# A nanobody on the helices of a toad glutathione S-transferase

The starting design is a nanobody that lays all three CDR loops and part of its framework against a largely helical surface. Its target is the C-terminal domain of glutathione S-transferase P 1 from the toad Bufo bufo.

Target sequence: NPREASLIDMVNDGVEDLRLKYLKMIYQNYENGKDDYVKALPTNLGHFERLLASNNEGKGFVVGAHISFADYNLVDLLHNHLVLAPDCLSGFPLLCAYVKRISSRPKLEAYLSSDAHKKRPI

Starting nanobody: ELQLVESGGGLVQAGGSLTVSCAASGRTFSISMMGWSRQAPGKERELVAVIMSNRRIYYADTVKGRFTISRDNAKNTLYLQMNSLKPEDTAMYYCAALYRGTPPRIYWGQGTQVTVSG

Predicted complex (target, then binder):
Amino acid sequence: NPREASLIDMVNDGVEDLRLKYLKMIYQNYENGKDDYVKALPTNLGHFERLLASNNEGKGFVVGAHISFADYNLVDLLHNHLVLAPDCLSGFPLLCAYVKRISSRPKLEAYLSSDAHKKRPI
Amino acid sequence: ELQLVESGGGLVQAGGSLTVSCAASGRTFSISMMGWSRQAPGKERELVAVIMSNRRIYYADTVKGRFTISRDNAKNTLYLQMNSLKPEDTAMYYCAALYRGTPPRIYWGQGTQVTVSG
């Protein structure tokens, strides 16, 4: 579905925007920048909470009725951030439930090796 | 303890190529991401390239298309292949690994010098 593919790409671009901020904090300024980065997280995570809420009231996937590369990429990002700041999702109940829901799927590794995943530009 | 040792730096002419390596040893099972940063004299450390836990790769805009990061899991070694080198690429290149923990910790190697002349 071309419309869903475009939305998936848009969501994934937003995930990668936050990932870049995270990588710069880690690899350029971890000791001095960690606290400020964590303080800014609610603003950045709020965008993803609202995106999730706009699809099936946040009870499904980030786009459409089926899991996509964007879901796995977002969940990976959220896991990185939970390691950094364990309570960072406490204000975002949809993201919190979403991480548990996607993380419990037994086929995550298989999807990461799939042709669809390998062909994504990132 | 996790240890990172870089090698392969040196002097190279502009337009040339060089590959630097980073051998990881010790407690490597909890490394989540590995990457390269660089620092030129008088400048702040700059992120160059990262292999993320989901196998995707980030490159800084200044090196895109010229540098290739790769990892040999059997040897626990990270590589940075640098082509079309410019004098602006002159820097100490540091290997870094993000160690999964609570809180996460970043480990750095000692660095390897890359000097691009001409």
């Amino acid at each position: 579905n071309p419309r869903e593919a475009s939305l998936i790409d848009m969501v994934n671009d937003g995930v990668e925007d936050l990932r870049l901020k995270y990588l710069k904090m880690i690899y350029q300024n971890y000791e001095n920048g960690k606290d400020d980065y964590v303080k800014a997280l609610p603003t950045n995570l709020g965008h993803f909470e609202r995106l999730l809420a706009s699809n099936n009231e946040g009870k499904g996937f980030v786009v459409g009725a089926h899991i996509s590369f964007a879901d796995y990429n977002l969940v990976d990002l959220l896991h990185n951030h939970l390691v950094l700041a364990p309570d960072c999702l406490s204000g975002f109940p949809l993201l919190c439930a979403y991480v548990k829901r996607i993380s419990s799927r037994p086929k995550l590794e298989a999807y990461l090796s799939s042709d669809a995943h390998k062909k994504r530009p990132i | 303890e996790l240890q990172l040792v870089e090698s392969g730096g040196g002097l190279v002419q502009a337009g040339g190529s060089l590959t630097v390596s980073c051998a990881a040893s010790g407690r490597t099972f909890s490394i989540s991401m590995m990457g390269w940063s660089r620092q030129a004299p008088g400048k702040e450390r700059e992120l160059v390239a990262v292999i993320m836990s989901n196998r995707r790769i980030y490159y800084a805009d200044t090196v895109k298309g010229r540098f290739t990061i790769s990892r040999d899991n059997a040897k626990n070694t990270l590589y940075l292949q640098m082509n079309s080198l410019k004098p602006e690429d002159t820097a100490m290149y540091y290997c870094a690994a993000l160690y999964r923990g609570t809180p996460p910790r970043i480990y750095w190697g000692q660095g390897t010098q890359v000097t691009v002349s001409g």

Residues are numbered sequentially along each chain, without an antibody numbering scheme. The target's Leu23, Ile26 and Tyr27 meet a largely hydrophobic set of binder side chains, including Met33, Val50, Met52 and Ile106. To one side, the binder's Arg56 forms a salt bridge with target Glu16.

Structures and outcomes are computed rather than measured, with each effect coming from a comparison of how modelled interfaces score.

## CDR3 and the polar edge of CDR2

What does I106M do in CDR3? Predicted affinity is about unchanged. Methionine rests against target Ile26, Tyr27 and Tyr30 just as isoleucine does, so one hydrophobic side chain seems to stand in for the other. The start remains the running best.

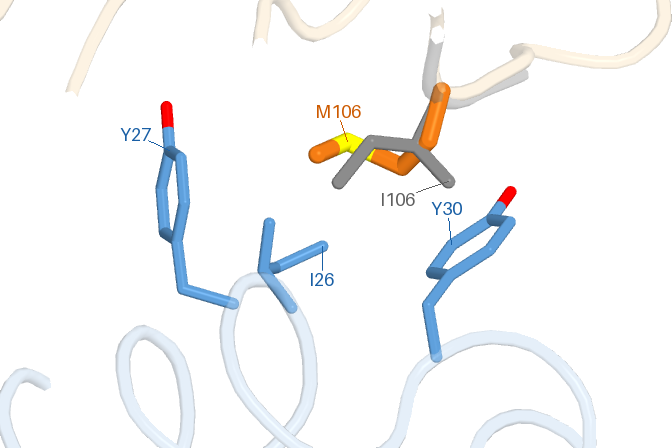
I106M beside target Ile26, Tyr27 and Tyr30, with the old side chain gray, the new one orange and target residues blue. The close-ups each come from a single predicted structure, whose polar contacts are dashed; the text counts only contacts that most of the models share.

Does adding a charge to CDR2 with S53R matter? The variant scores about level with the start and is left behind. Serine only grazes target Asp76 and Asn80, while arginine ends up near the similarly charged target Arg120 and finds no salt bridge.

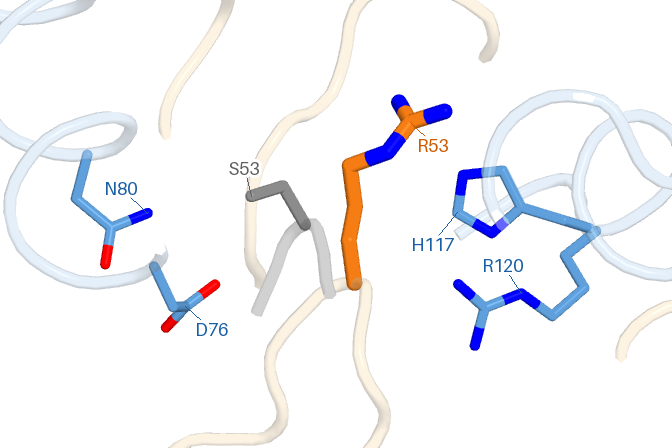
S53R with target Asp76, Asn80, His117 and Arg120.

What about removing a CDR2 charge with R56Y? Predicted binding is much the same, so arginine stays. In a shifted pose, tyrosine replaces the salt bridge to target Glu16 with a hydrogen bond and leans on target Arg19 and Ile122. Relief from repulsion by Arg19 may offset the lost charge pair.

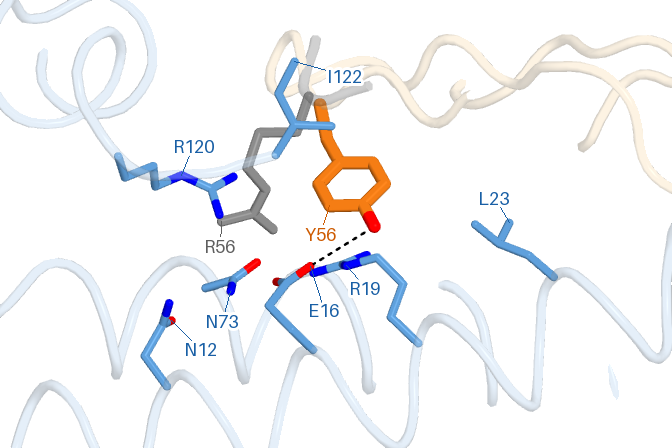
R56Y among target Glu16, Arg19, Asn73 and Ile122.

How do G35E in CDR1 and P104I in CDR3 fare together? The pair is predicted to bind far more weakly. Originally, binder Gly35 just brushes target Tyr27, while binder Pro104 touches target Val83 and Leu84 and makes a backbone hydrogen bond to Tyr30. The variant cannot be placed reliably. Glutamate might crowd Tyr27, or the loop might need proline's stiffness, but the trial cannot separate these ideas.

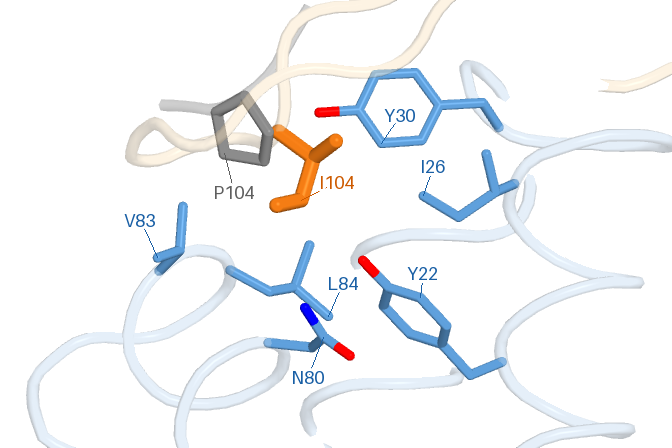
P104I, with the variant laid onto the earlier pose near target Tyr30, Val83 and Leu84.

What happens with two asparagines, R56N and I106N? Predicted affinity is lower. With no dependable pose, the new contacts are unknown. Giving up the salt bridge to target Glu16, the hydrophobic cover over Ile26, Tyr27 and Tyr30, or both could be responsible.

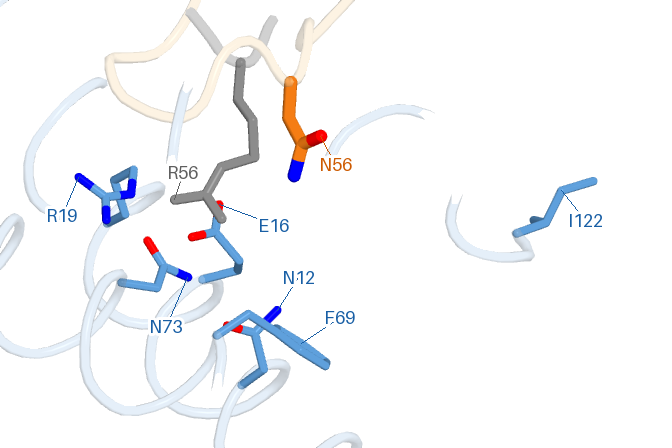
R56N with target Glu16, Arg19 and Asn73.

## CDR2 along the target helix

Where does pairing N54S with Y58F lead? This design is predicted to bind more tightly and becomes the running best. Serine nearly lets go of target Asp76, which asparagine rested against. Phenylalanine keeps tyrosine's contacts with target Leu20 and Leu23, and binder Val50 now reaches Leu23 too. A ring without a hydroxyl may suit those leucines, though neither mutation can be credited alone.

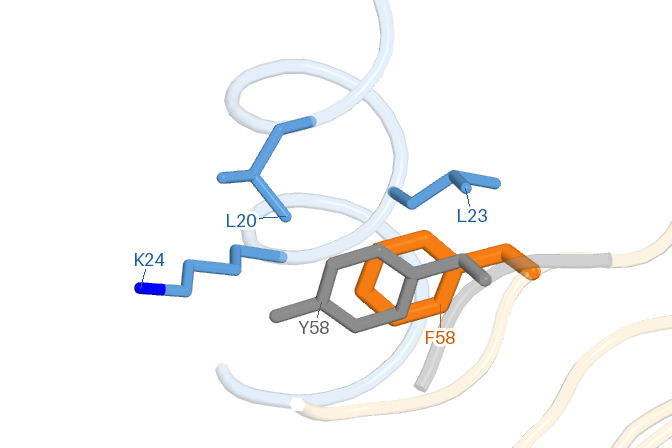
Y58F beside target Leu20, Leu23 and Lys24.

How much does one extra carbon, V50I, change things? It is predicted to destabilize the complex greatly. Valine sits against target Leu23 and Tyr27, whereas the isoleucine variant has no trustworthy pose. There may simply be no spare room at this CDR2 position.

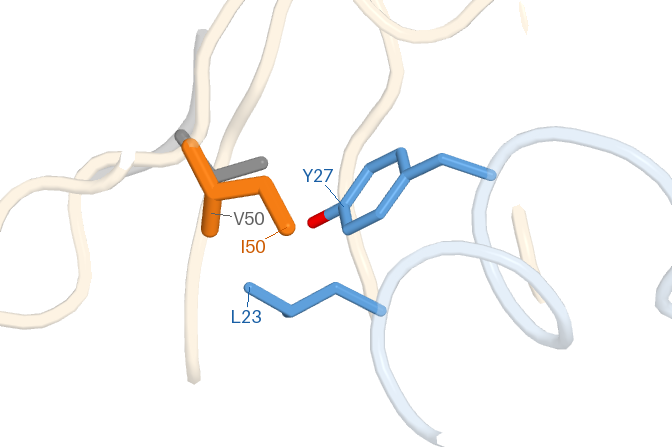
V50I, with the variant laid onto the earlier pose beside target Leu23 and Tyr27.

## The two flanks of the interface

What comes of combining R56H with I106R? The result is inferior by the score. Histidine hydrogen-bonds to target Glu16 in place of the salt bridge. The new arginine pairs with target Glu31, bonds to the Ile26 backbone and still touches Tyr30, but loses isoleucine's packing against Ile26 and Tyr27. The polar gains may not repay that loss, although either mutation could be at fault.

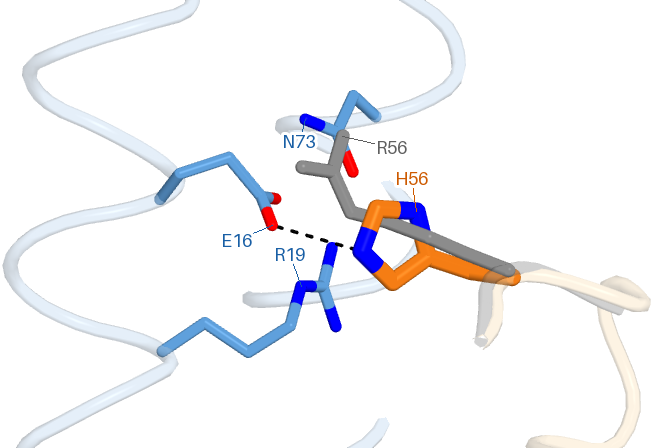
R56H near target Glu16, Arg19 and Asn73, with the old binder laid onto the new pose.

What if S54Y and F58N move an aromatic ring along CDR2? Predicted affinity is much lower. The pose shifts, and the tyrosine meets target Asn73 where serine had skimmed Asp76. The asparagine retains target Leu20 but loses Leu23. Uncovering that leucine is a plausible cost, though the tyrosine may contribute.

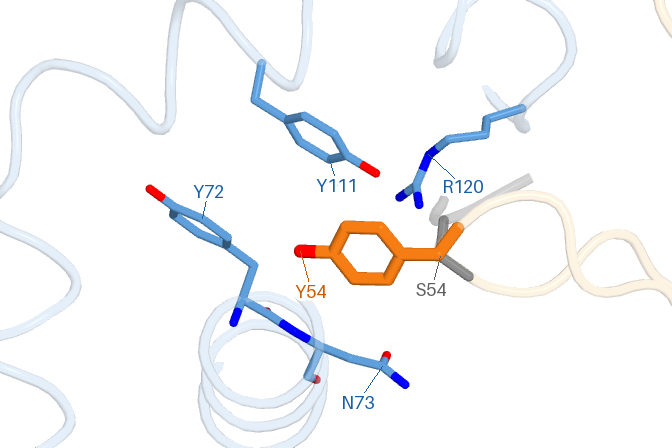
S54Y near target Tyr72, Asn73, Tyr111 and Arg120, with the old binder laid onto the new pose.

How does I106Q do on its own? It is predicted to bind far more weakly. The nanobody adopts a different pose, taking this position from target Ile26, Tyr27 and Tyr30 over to Arg120, Pro121 and Ile122. Since the similarly sized methionine is tolerated, polarity is the likely problem.

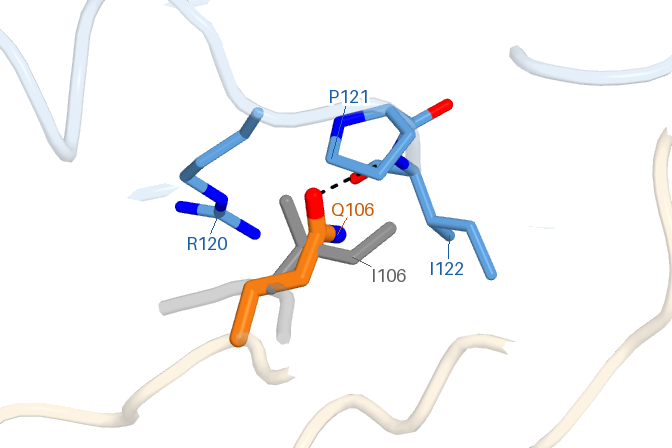
I106Q near target Arg120, Pro121 and Ile122, with the old binder laid onto the new pose.

## Hydrophobic residues of CDR3

Does a ring at position 98, L98F, make a difference? It is predicted to stabilize the complex and joins the running best. Leucine touches only target Ile26, while phenylalanine spans Ile26 and Tyr30. The pose shifts, bringing binder Arg100 to target Asn80 and Val83 as binder Pro104 leaves target Leu84. The broader ring probably covers this nonpolar patch more fully.

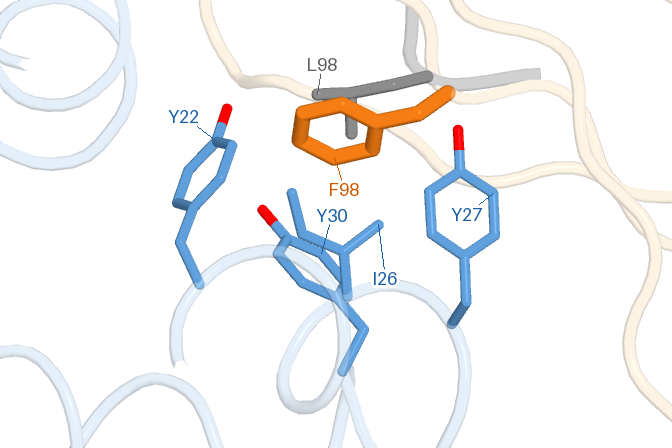
L98F among target Tyr22, Ile26, Tyr27 and Tyr30.

With that ring in place, what does I106V do? Predicted affinity hardly moves, and isoleucine is kept. Valine holds on to target Tyr30 but no longer reaches Ile26. Binder Met33 picks up that contact, which may compensate.

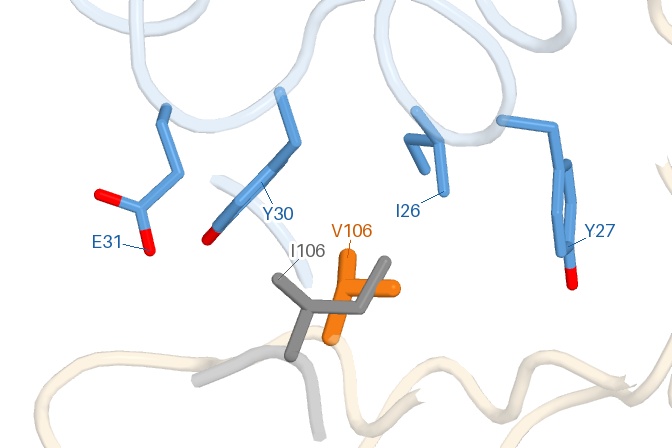
I106V with target Ile26, Tyr27, Tyr30 and Glu31.

## CDR1 and CDR2 across the central patch

What is the effect of a proline in CDR2, V50P? The score is about even, so valine stays. Proline is similarly compact and meets the same target residues, Leu23 and Tyr27, which fits the idea of a size limit here.

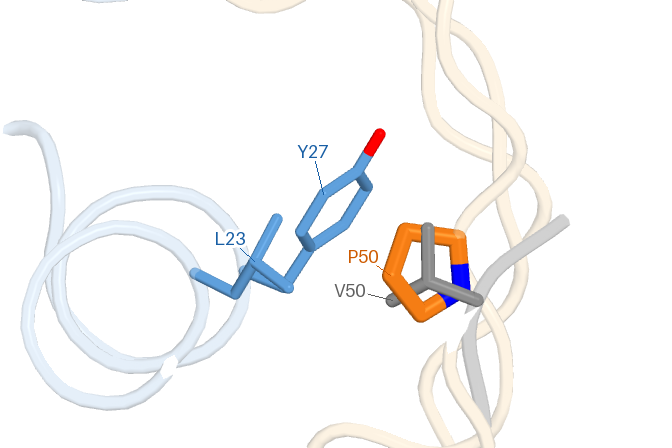
V50P beside target Leu23 and Tyr27.

How does the design respond to the much larger side chain of S53W? It is superior by the score and becomes the running best. Serine has no consistent partner, whereas tryptophan lies against target Asn80, and binder Met52 gains target Ile122. The added packing appears to outweigh lost hydrogen bonds from binder Arg56 to target Asn73 and from binder Arg100 to target Asn80.

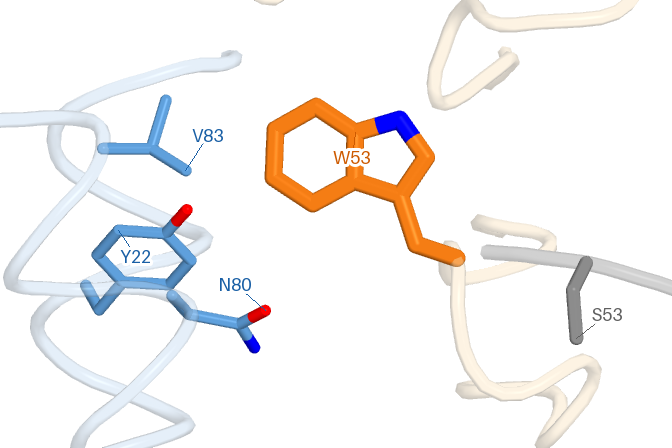
S53W near target Tyr22, Asn80 and Val83, with the old binder laid onto the new pose.

What does swapping hydrophobic residues in CDR1, M33L, bring? Predicted affinity is far lower. Methionine lies against target Tyr22, Leu23 and Tyr27, while leucine keeps only the backbone hydrogen bond to Tyr27. A long, unbranched side chain seems to reach where a branched one cannot.

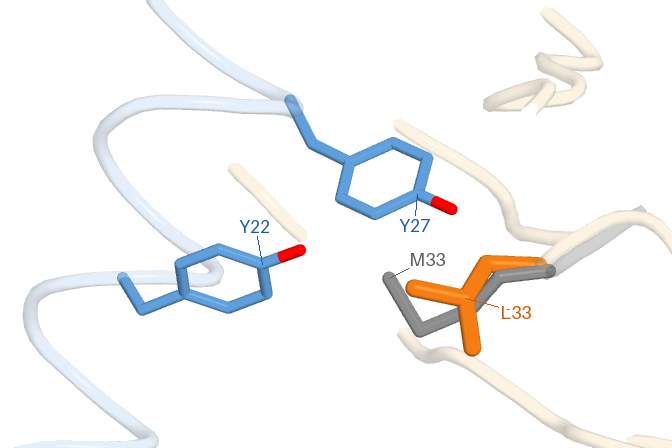
M33L near target Tyr22 and Tyr27, with the old binder laid onto the new pose.

And M52A together with F58Y? The pair is predicted to bind much more weakly. Tyrosine preserves phenylalanine's contacts with target Leu20, Leu23 and Ile122. Alanine also keeps Ile122 but loses methionine's hold on target Arg19 and Leu23. That points toward the truncation, without ruling out a cost from the restored hydroxyl.

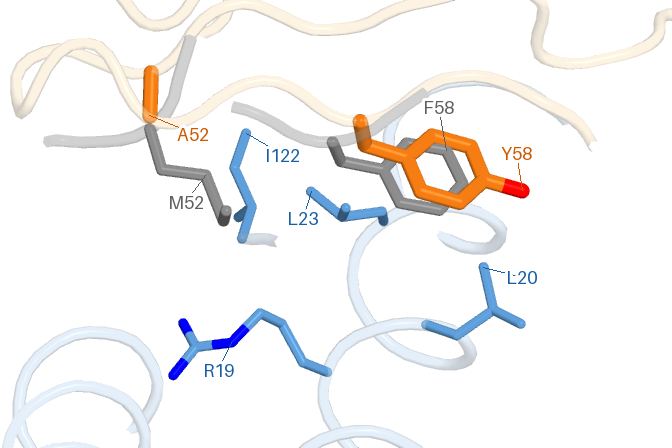
F58Y and M52A with target Arg19, Leu20, Leu23 and Ile122.

What follows when W53Q and F58V replace two CDR2 rings? The variant is inferior by the score. In a shifted pose, glutamine leaves target Asn80 and only skims His117, while valine keeps target Leu23 but loses Leu20 and Ile122. Reduced packing at either position could explain the drop.

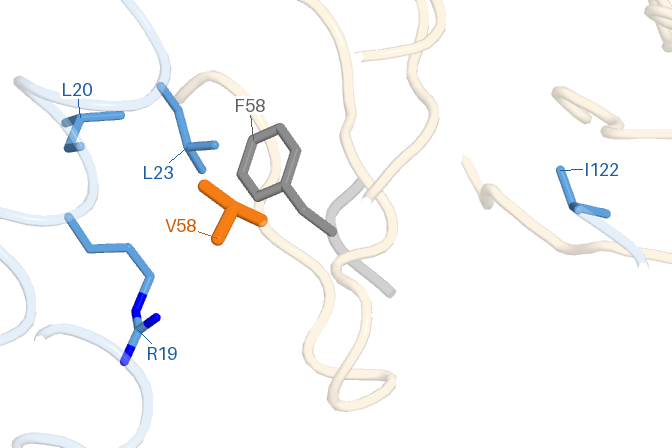
F58V with target Arg19, Leu20, Leu23 and Ile122.

How does the double mutation M33A and M52A turn out? It is predicted to destabilize the complex severely. The methionines together cover target Arg19, Tyr22, Leu23, Tyr27 and Ile122, while the alanines retain only Ile122 and a faint touch on Tyr27. Binder Arg56 gains a salt bridge to target Asp76, apparently too little to make up for a hollowed center.

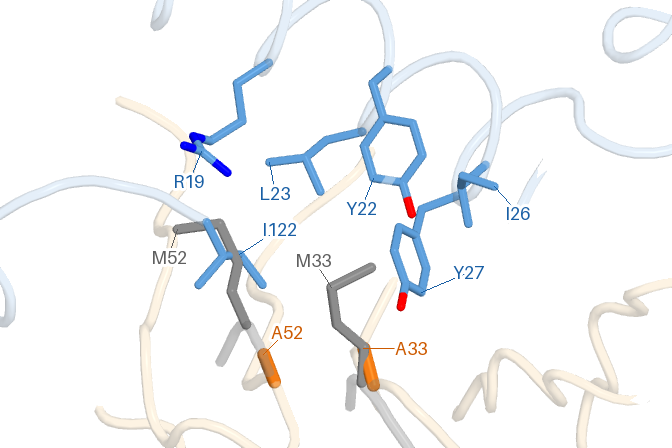
M33A and M52A among target Arg19, Tyr22, Leu23, Tyr27 and Ile122.

What does an aromatic residue do at position 50, as in V50F? Predicted affinity is far lower, and the running best stands. Valine touches target Tyr27, but no reliable pose emerges with phenylalanine. As with isoleucine, crowding is a reasonable guess that the contacts cannot confirm.

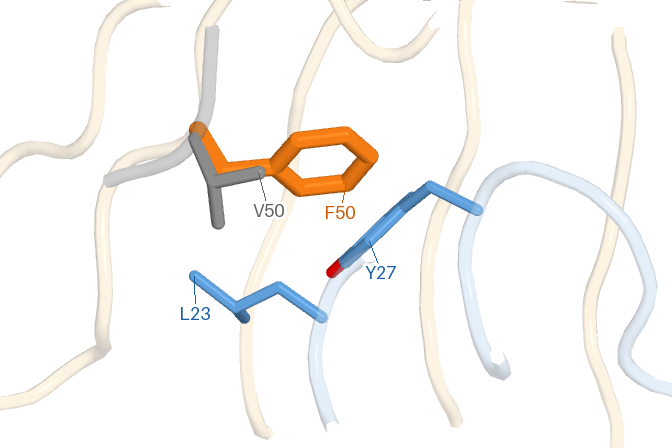
V50F, with the variant laid onto the earlier pose beside target Leu23 and Tyr27.

## The whole interface

The best design overall carries S53W, N54S, Y58F and L98F. It is predicted to bind far more tightly than the start, and its interface is modelled with confidence.

Final sequence: ELQLVESGGGLVQAGGSLTVSCAASGRTFSISMMGWSRQAPGKERELVAVIMWSRRIFYADTVKGRFTISRDNAKNTLYLQMNSLKPEDTAMYYCAAFYRGTPPRIYWGQGTQVTVSG

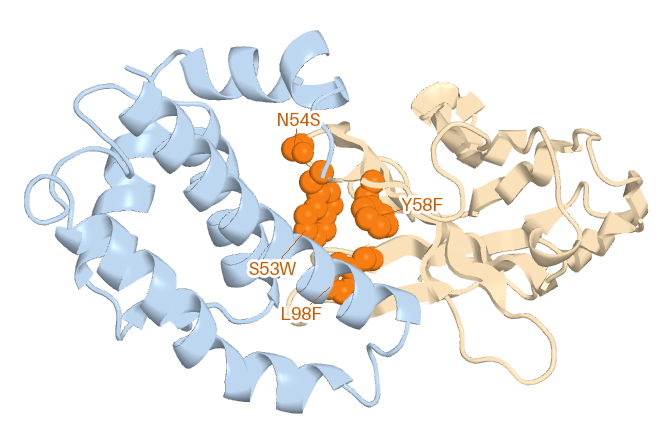
The final complex, with the target pale blue, the binder pale orange and side chains that differ from the start as orange spheres.

The predictions favor a closely fitted hydrophobic cover over the target's Leu20, Leu23, Ile26, Tyr27 and Tyr30. On the binder, that means methionine at 33 and probably at 52, a compact valine or proline at 50, phenylalanine at 98 and probably at 58, and a nonpolar side chain such as isoleucine, methionine or valine at 106. The binder's framework residues Ser37, Leu47 and Trp108 also hold target Tyr27, though no trial varies them.

Toward the edge, the predictions favor tryptophan at binder position 53, against target Asn80. The salt bridge from position 56 seems negotiable, since tyrosine does about as well. The changes to avoid are enlarging position 50, shortening or branching Met33, and making position 106 polar. With less certainty, because they come only in pairs, the predictions also argue against trimming Met52, removing the ring at 58, and combining G35E with P104I.